The starting design was a 64-residue minibinder modelled against an RNA polymerase sigma-70 factor from Cytophagales.

Target sequence: MFRAKKRPFDLEEVLSGCLKNRQSAQKTLYEKYYGFAKNISLRYASGHDEAVEMVNDGFMKIFTKISMYDPNQSFDAWFKTVMVRSCIDYYRKNHKKVAFVDVDELHYLAYDDQLLERISAEEIIELIQNLPPAYRTVFSLYVVEGYSHAEIGKMLGINEGTSRSNLAKARMKMQEMVKIYVSDQNDYRNV

Starting binder: MSDDDKEKLKSLKSLIKDFESGESKDMREVFKKFEDVEILFSSNKKDVKDLFKEVVNIFLFSPP

Here is the predicted structure of the unmutated complex.
Amino acid sequence: MFRAKKRPFDLEEVLSGCLKNRQSAQKTLYEKYYGFAKNISLRYASGHDEAVEMVNDGFMKIFTKISMYDPNQSFDAWFKTVMVRSCIDYYRKNHKKVAFVDVDELHYLAYDDQLLERISAEEIIELIQNLPPAYRTVFSLYVVEGYSHAEIGKMLGINEGTSRSNLAKARMKMQEMVKIYVSDQNDYRNV
Amino acid sequence: MSDDDKEKLKSLKSLIKDFESGESKDMREVFKKFEDVEILFSSNKKDVKDLFKEVVNIFLFSPP
């Protein structure tokens, strides 16, 4: 009689190995958490290649900071916090210059709340990737991560007013992109 | 999905309904509650993708 010899993922064992800088444990954690890290990074990146860079930068910080993880707290929550912080550091290093975008003349096109029924979550993420980096970063921190403008200001090294302004501009640009995207889909469906 | 995860999703759905019905005007509370389930979204959980879309819709198209 054969018993399966599969070794299920054992987080405590893997974290113990990571604390000792064992490469096999680090590889196991990387493989297990890569998809999670990629999904986080995709809403901070301009596309796939940048998201992969953010993932790899983030894992370097995970391994460096693993001794700071409090085992009484959720590892997944700690991991996400470190990964989001790493995405912010990447942004500050590579994209901190604020882009000025003219979007204010379309404000009278207020619209029905059902537009997003026509696009997938993945397509929304792609639209977010097309935002200027400063607007994308504030959007993701505020809407997805739930941070306040005060907290965003500290994380990005900007004042609260700049965080509010960037969010307002992100909102206007996202409204525009969603309306265009849905309109283009309707044109294809009618052809 | 754990019982704790199911309760977080139920709580978020309730907040979204309260906001959409006009019983709540606190958009920030919705975003903070979505953060509780964001791990499920980033783990590609099916039901959370629909809630993500609702949260984004609230942000983009709710009146001020």

The binder sat on the target with its second and third helices. Helix 2 ran from target Tyr142 and Val143 to a charged patch around Arg43 and Lys80. Helix 3 lay along target Leu116, Ala121 and Ile124 and ended near Arg171. Nobody measured binding: every structure and effect described here came from a prediction model. Each round made replacements in the binder on the parent, the best design up to that point.

## Round 1

The replacements were p.Phe34Leu in helix 2 and p.Lys53Phe in helix 3. Phe34 had packed on target Val144, while Lys53 had hydrogen-bonded to the backbone of Leu116 and Ile119 and rested against Ala121 and Ile124. The variant was a far poorer predicted binder and could not be placed reliably. Phenylalanine cannot donate lysine's hydrogen bonds, a plausible cause, though the smaller side chain at 34 may also have mattered.

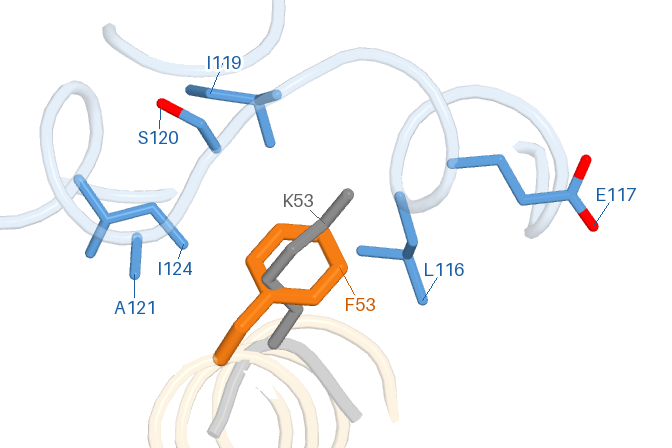
Position 53 in p.Lys53Phe near target Leu116, Ile119, Ala121 and Ile124, with the old side chain gray, the new one orange and target residues blue. These views use one predicted model apiece and draw its polar contacts as dashes; the text follows the consensus of the predictions, so the two can differ.

## Round 2

This round combined p.Asp4Glu in helix 1 with p.Ser62Tyr and p.Pro64Asn in the tail. Only Ser62 had held the target steadily, through a backbone hydrogen bond to Arg171. The calculation favored the variant, which became the parent. Tyr62 kept that bond and the other two stayed free. Binder Leu60 gained packing on target Gln175, and binder Ser42 left target Phe36. These small shifts did not clearly explain the gain.

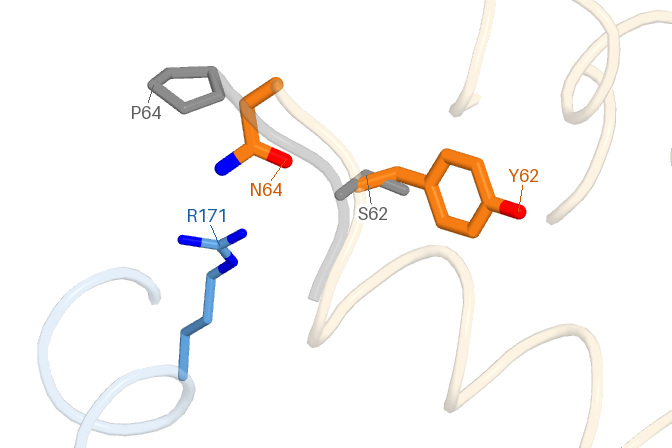
The tail replacements p.Ser62Tyr and p.Pro64Asn, with target Arg171.

## Round 3

With p.Phe34Ile and p.Lys53Arg, the residues that met target Val144 and the Leu116 and Ile119 backbone changed again. The pair was expected to reduce affinity sharply, and no dependable binding mode emerged. Arginine preserves the charge, so charge at 53 was not enough. The site may need lysine's slimmer tip, or position 34 its aromatic ring; both rounds that altered one also altered the other.

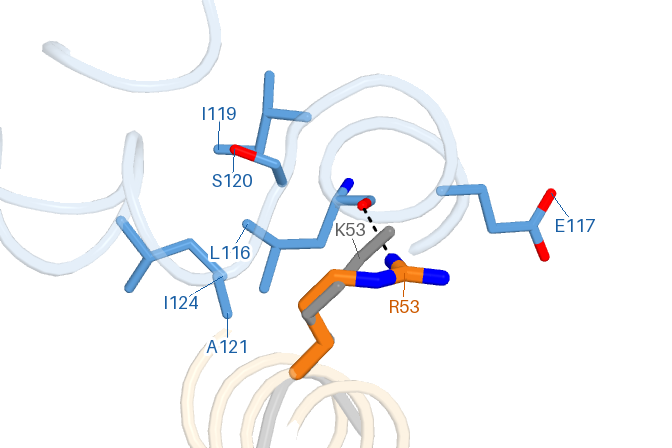
The p.Lys53Arg replacement beside target Leu116, Ile119, Ala121 and Ile124.

## Round 4

Next came p.Glu35Ala, p.Phe59Lys and p.Phe61Tyr. Glu35 had formed a salt bridge with target Lys80 while lying near the like-charged Glu145. Phe59 had packed among target Phe139, Val143, Leu167 and Arg171, and Phe61 on Tyr111 and Gln175. The calculation strongly disfavored the combination, leaving its placement uncertain. Lys59 was the likeliest culprit, since it offered a positive charge to a largely nonpolar pocket bordered by an arginine.

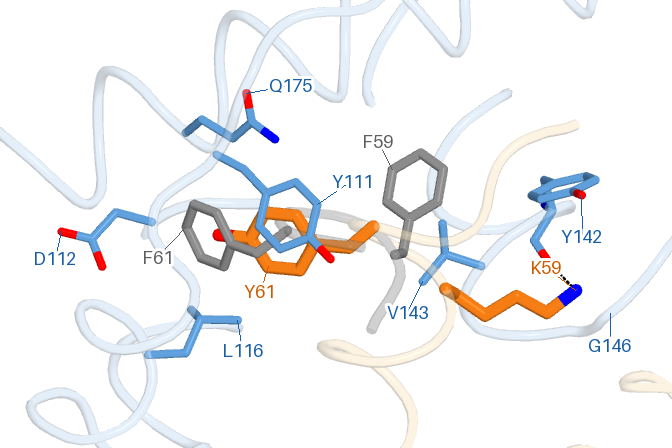
Replacements p.Phe61Tyr and p.Phe59Lys, with target Tyr111, Leu116, Tyr142, Val143 and Gln175.

## Round 5

Helix 2 received p.Arg28Met, p.Glu35Ala and p.Ile39Thr. Arg28 had packed on target Tyr142 and Ser148 and hydrogen-bonded to the backbone of Gly146 and Tyr147. Glu35 had sat between target Lys80 and Glu145, and Ile39 on Asp76 and Ala77. The result was a better predicted binder and the new parent.

Met28 packed on target Tyr142, Gly146 and Tyr147, and Thr39 on Ala77. Ala35 touched Glu145 and bonded to Lys80 through its backbone. Removing an acid beside Glu145 may have outweighed the lost salt bridge, but no replacement was isolated. Ala35 now looked an unlikely cause of the round 4 result.

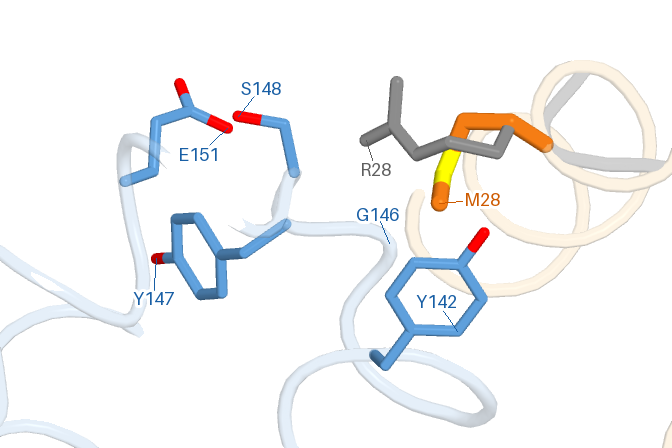
The p.Arg28Met replacement beside target Tyr142, Gly146, Tyr147 and Ser148.

## Round 6

Here p.Met27Glu and p.Asp36Tyr, at helix 2 positions without steady contacts, joined p.Phe61Tyr, whose ring had lain on target Leu115, Gln175 and Val178. Predicted affinity was essentially unchanged, so the parent stayed. Glu27 hydrogen-bonded to target Tyr142, Tyr36 remained free and Tyr61 moved onto Leu116. Binder Tyr62 lost its bond to Arg171, perhaps cancelling any gain.

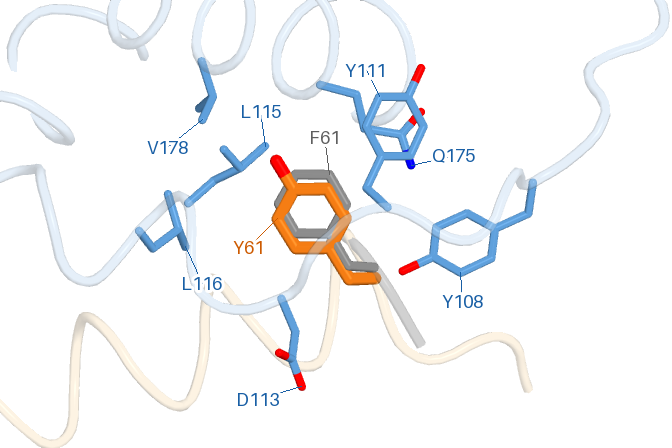
The p.Phe61Tyr replacement among target Tyr111, Leu115, Leu116, Gln175 and Val178.

## Round 7

The variant carried p.Glu38Asn, p.Phe59Val and p.Leu60Arg. Glu38 had formed salt bridges with target Arg43 and Lys80, Phe59 had filled the pocket by Phe139, and Leu60 had packed on Arg171, Met174 and Gln175. A steep fall in affinity was predicted, with no trustworthy pose. Each change offered a possible reason: a neutral amide cannot form salt bridges, valine would underfill the pocket, and Arg60 could repel target Arg171.

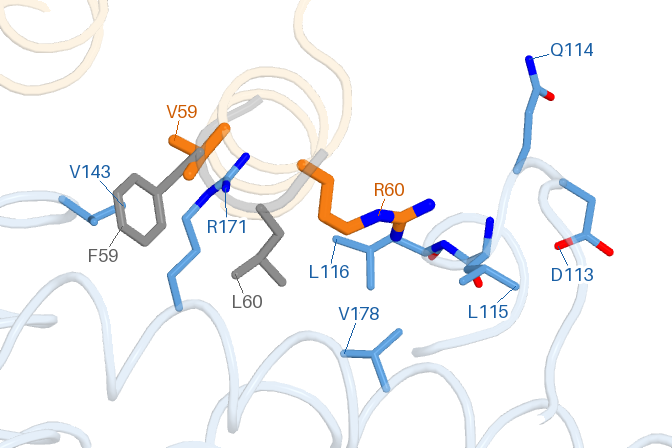
Replacements p.Leu60Arg and p.Phe59Val laid onto the parent's pose, with target Leu116, Val143, Arg171 and Val178.

## Round 8

Lys10 in helix 1 had made no steady contact, and Asn57 in helix 3 had touched target Leu116. After p.Lys10Glu and p.Asn57Phe, the calculation showed no real preference, and the parent was kept. Phe57 spread across target Leu115, Leu116, Ile119 and Ile124, but binder Val56 lost Leu116. The ring may have traded one nonpolar contact for others.

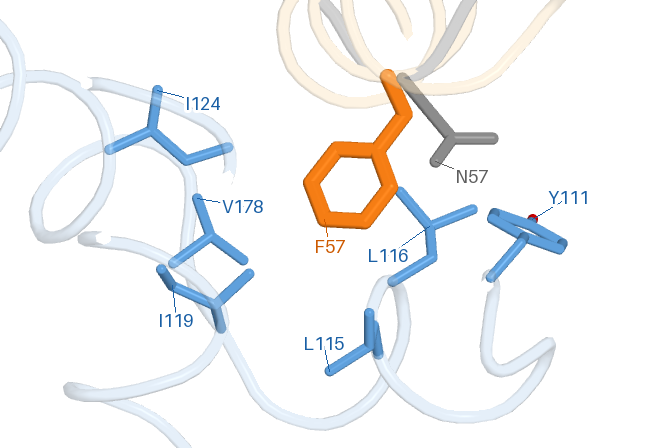
The p.Asn57Phe replacement with target Leu115, Leu116, Ile119 and Ile124.

## Round 9

Three side chains became more polar through p.Met28Gln, p.Phe31Tyr and p.Leu60Asn. Met28 and Phe31 had shared target Tyr142, Phe31 also reaching Val143, and Leu60 had lain against Arg171, Met174 and Gln175. This was a much poorer predicted binder, without a settled position on the target. Burying polar groups on these surfaces probably carried a cost, though the blame could not be divided.

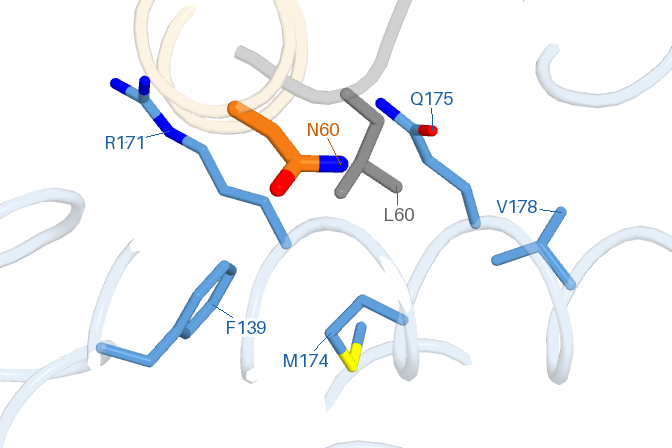
The p.Leu60Asn replacement near target Arg171, Met174 and Gln175.

## Round 10

This round paired p.Ser42Gly, in the loop after helix 2, with p.Phe61Tyr. Ser42 had touched target Phe36 and hydrogen-bonded to Asp76; Phe61 had packed on Leu115, Gln175 and Val178. Together they were expected to enhance affinity, and the variant became the parent.

Tyr61 packed on target Tyr111 and Leu116. Gly42 had no steady contact, but binder Thr39 gained a hydrogen bond to target Lys80, and binder Ser43 packed on target Asn39. Glycine's flexibility may have let its neighbors settle. Tyr61 had brought no net gain with different partners in round 6, so it could not be credited alone.

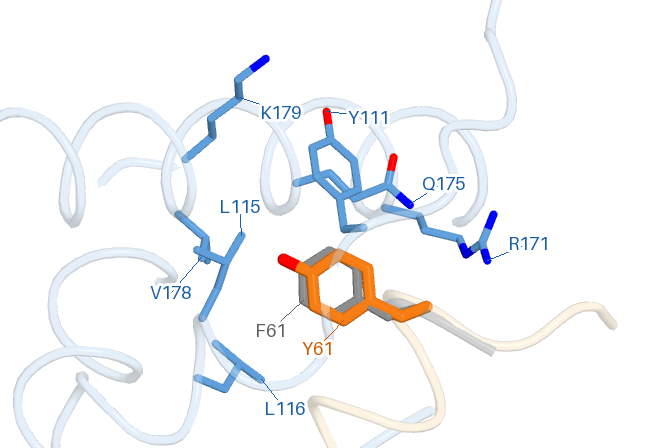
The p.Phe61Tyr replacement with target Tyr111, Leu115, Leu116 and Gln175.

## Round 11

The replacements were p.Glu29Lys, at a helix 2 position with no steady partner, and p.Asn57Phe, where asparagine now touched target Asp113 and Leu116. The variant was about as good a predicted binder as the parent, which remained. Phe57 covered the same patch as before, while binder Val56 and Tyr61 both lost Leu116, again suggesting an exchange of contacts.

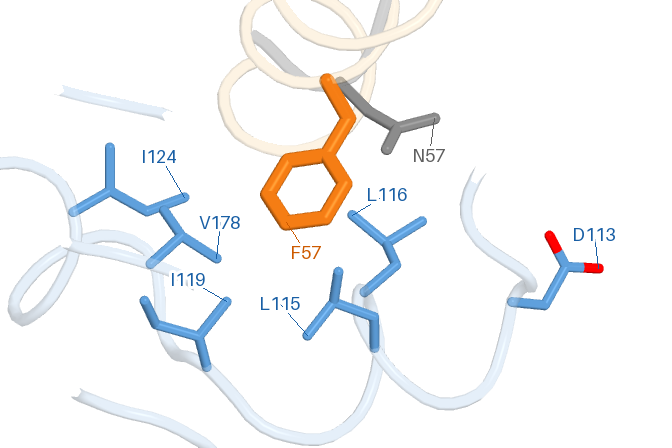
Position 57 in p.Asn57Phe, with target Asp113, Leu115, Leu116, Ile119 and Ile124.

## Round 12

None of the residues changed by p.Lys8Ala in helix 1, p.Lys45Arg in the loop and p.Pro63Gly in the tail had engaged the target steadily. The calculation neither favored nor disfavored the set, and it was dropped. Gly63 only grazed target Arg171, and binder Tyr62 lost its bond there. These positions probably lay too far out to matter much.

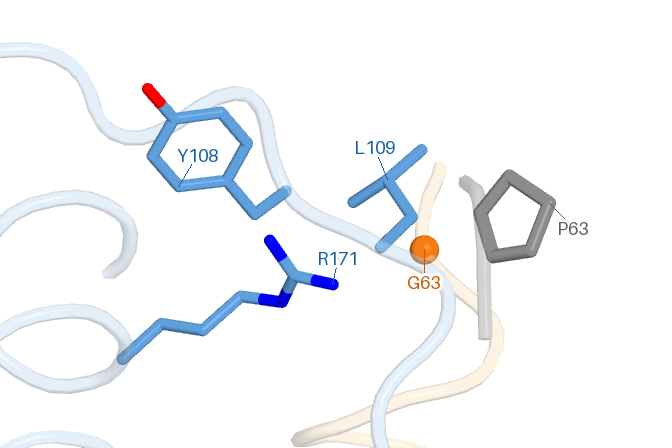
The p.Pro63Gly replacement near target Tyr108, Leu109 and Arg171.

## Round 13

Here p.Asn57Phe came with p.Ser2Thr and p.Asn44Glu. Ser2 had been free, loop residue Asn44 had hydrogen-bonded to target Asn39, and Asn57 had touched Asp113 and Leu116. The variant was expected to reduce affinity. Phe57 added target Tyr111 to its patch, but Glu44 made no steady contact, and binder Ser43 shifted from target Asn39 to Tyr33 and Asp76. The loop's loss of Asn39 may have been responsible.

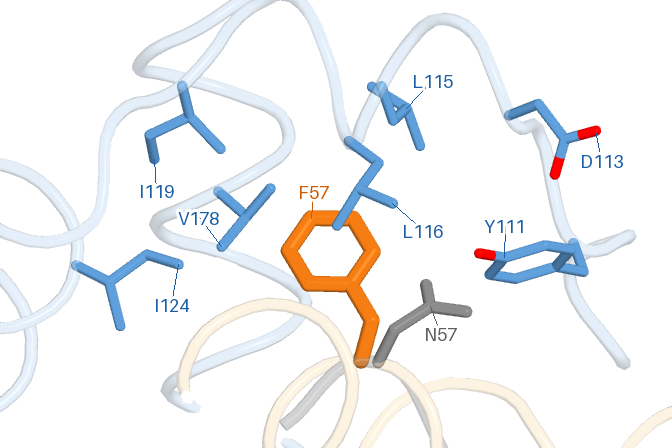
The p.Asn57Phe replacement among target Tyr111, Leu115, Leu116, Ile119 and Ile124.

## Round 14

The same p.Asn44Glu and p.Asn57Phe, at the residues touching target Asn39, Asp113 and Leu116, were combined with p.Glu23Lys at a free loop position. Predicted affinity stayed about level, and the parent was retained. This time Glu44 kept the bond to Asn39, although binder Phe34 lost Val144 and Ala35 lost Lys80. Glutamate at 44 therefore did not necessarily detach the loop, and the contacts left unclear why the two rounds differed.

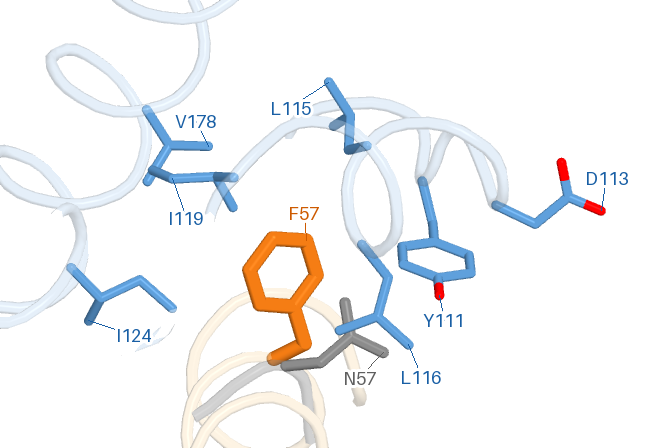
Position 57 in p.Asn57Phe, beside target Tyr111, Asp113, Leu116 and Ile124.

## Round 15

Helix 3 received p.Lys49His, p.Phe59Trp and p.Leu60Val. Lys49 had touched target Ala121 and formed a salt bridge with Glu122, Phe59 had occupied its pocket, and Leu60 had packed on Arg171, Met174 and Gln175. The variant was heavily disfavored by the calculation. His49 lost the salt bridge, Trp59 reached further to target Ala170 and Met174, and Val60 exchanged packing on Arg171 and Met174 for Leu116. Binder Phe52 and Val56 each lost a contact, so the larger ring may have displaced the helix, though the other replacements could have contributed.

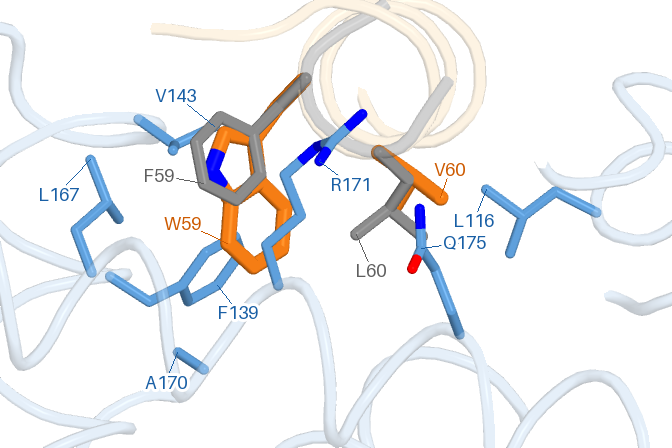
Replacements p.Phe59Trp and p.Leu60Val with target Phe139, Val143, Leu167, Ala170 and Arg171.

## Round 16

Two free helix 1 positions changed through p.Lys8Ala and p.Lys10Glu, alongside p.Asn57Phe at the contact with target Asp113 and Leu116. No appreciable change in affinity was expected, and the parent stood. Phe57 once more covered the nonpolar patch while binder Val56 and Tyr61 lost Leu116, apparently another even trade.

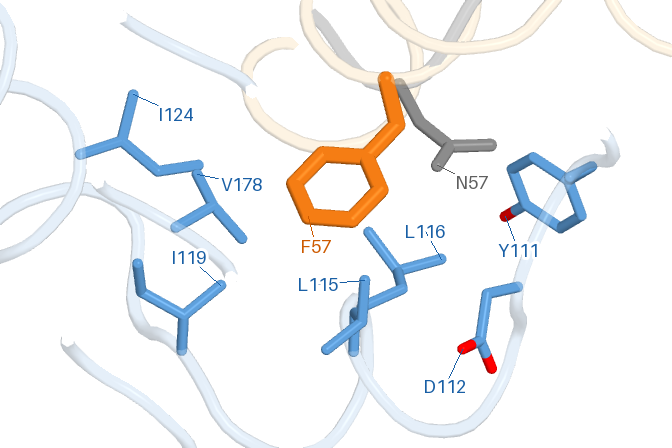
The p.Asn57Phe replacement against target Tyr111, Leu115, Leu116, Ile119 and Ile124.

## What the predictions favored

The best design came from round 10 and was a far better predicted binder than the start, with a confidently modelled interface. It carried p.Asp4Glu, p.Arg28Met, p.Glu35Ala, p.Ile39Thr, p.Ser42Gly, p.Phe61Tyr, p.Ser62Tyr and p.Pro64Asn.

Final binder: MSDEDKEKLKSLKSLIKDFESGESKDMMEVFKKFADVETLFGSNKKDVKDLFKEVVNIFLYYPN

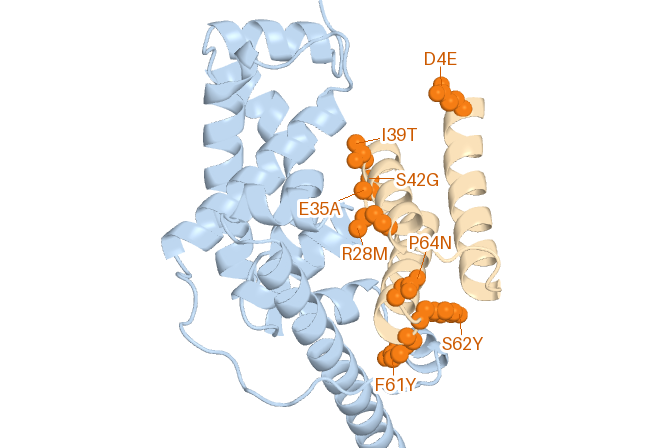
The final complex, with the target pale blue, the binder pale orange and side chains that differ from the start as orange spheres.

The predictions favored a nonpolar core: binder Phe59 in the pocket of target Phe139, Val143 and Leu167, Leu60 against Arg171 and Met174, and Met28, Phe31 and Phe34 along Tyr142 to Val144. Binder Phe52 and Val56, never varied, covered target Ile124. Around this core, binder Lys53 bonded to the target backbone, Lys49 paired with Glu122, and Glu38 with Arg43 and Lys80. The favored designs also came to include a small neutral residue at 35 facing target Glu145, threonine at 39, glycine at 42 and tyrosine at 61.

Because replacements came in groups, these preferences remained inferences. Extra nonpolar contact at 57 never produced a predicted gain, and most changes away from the interface did little. The predictions argued most strongly against variants that put charged, polar or differently sized side chains at 59 or 60, or replaced Phe34 and Lys53 together.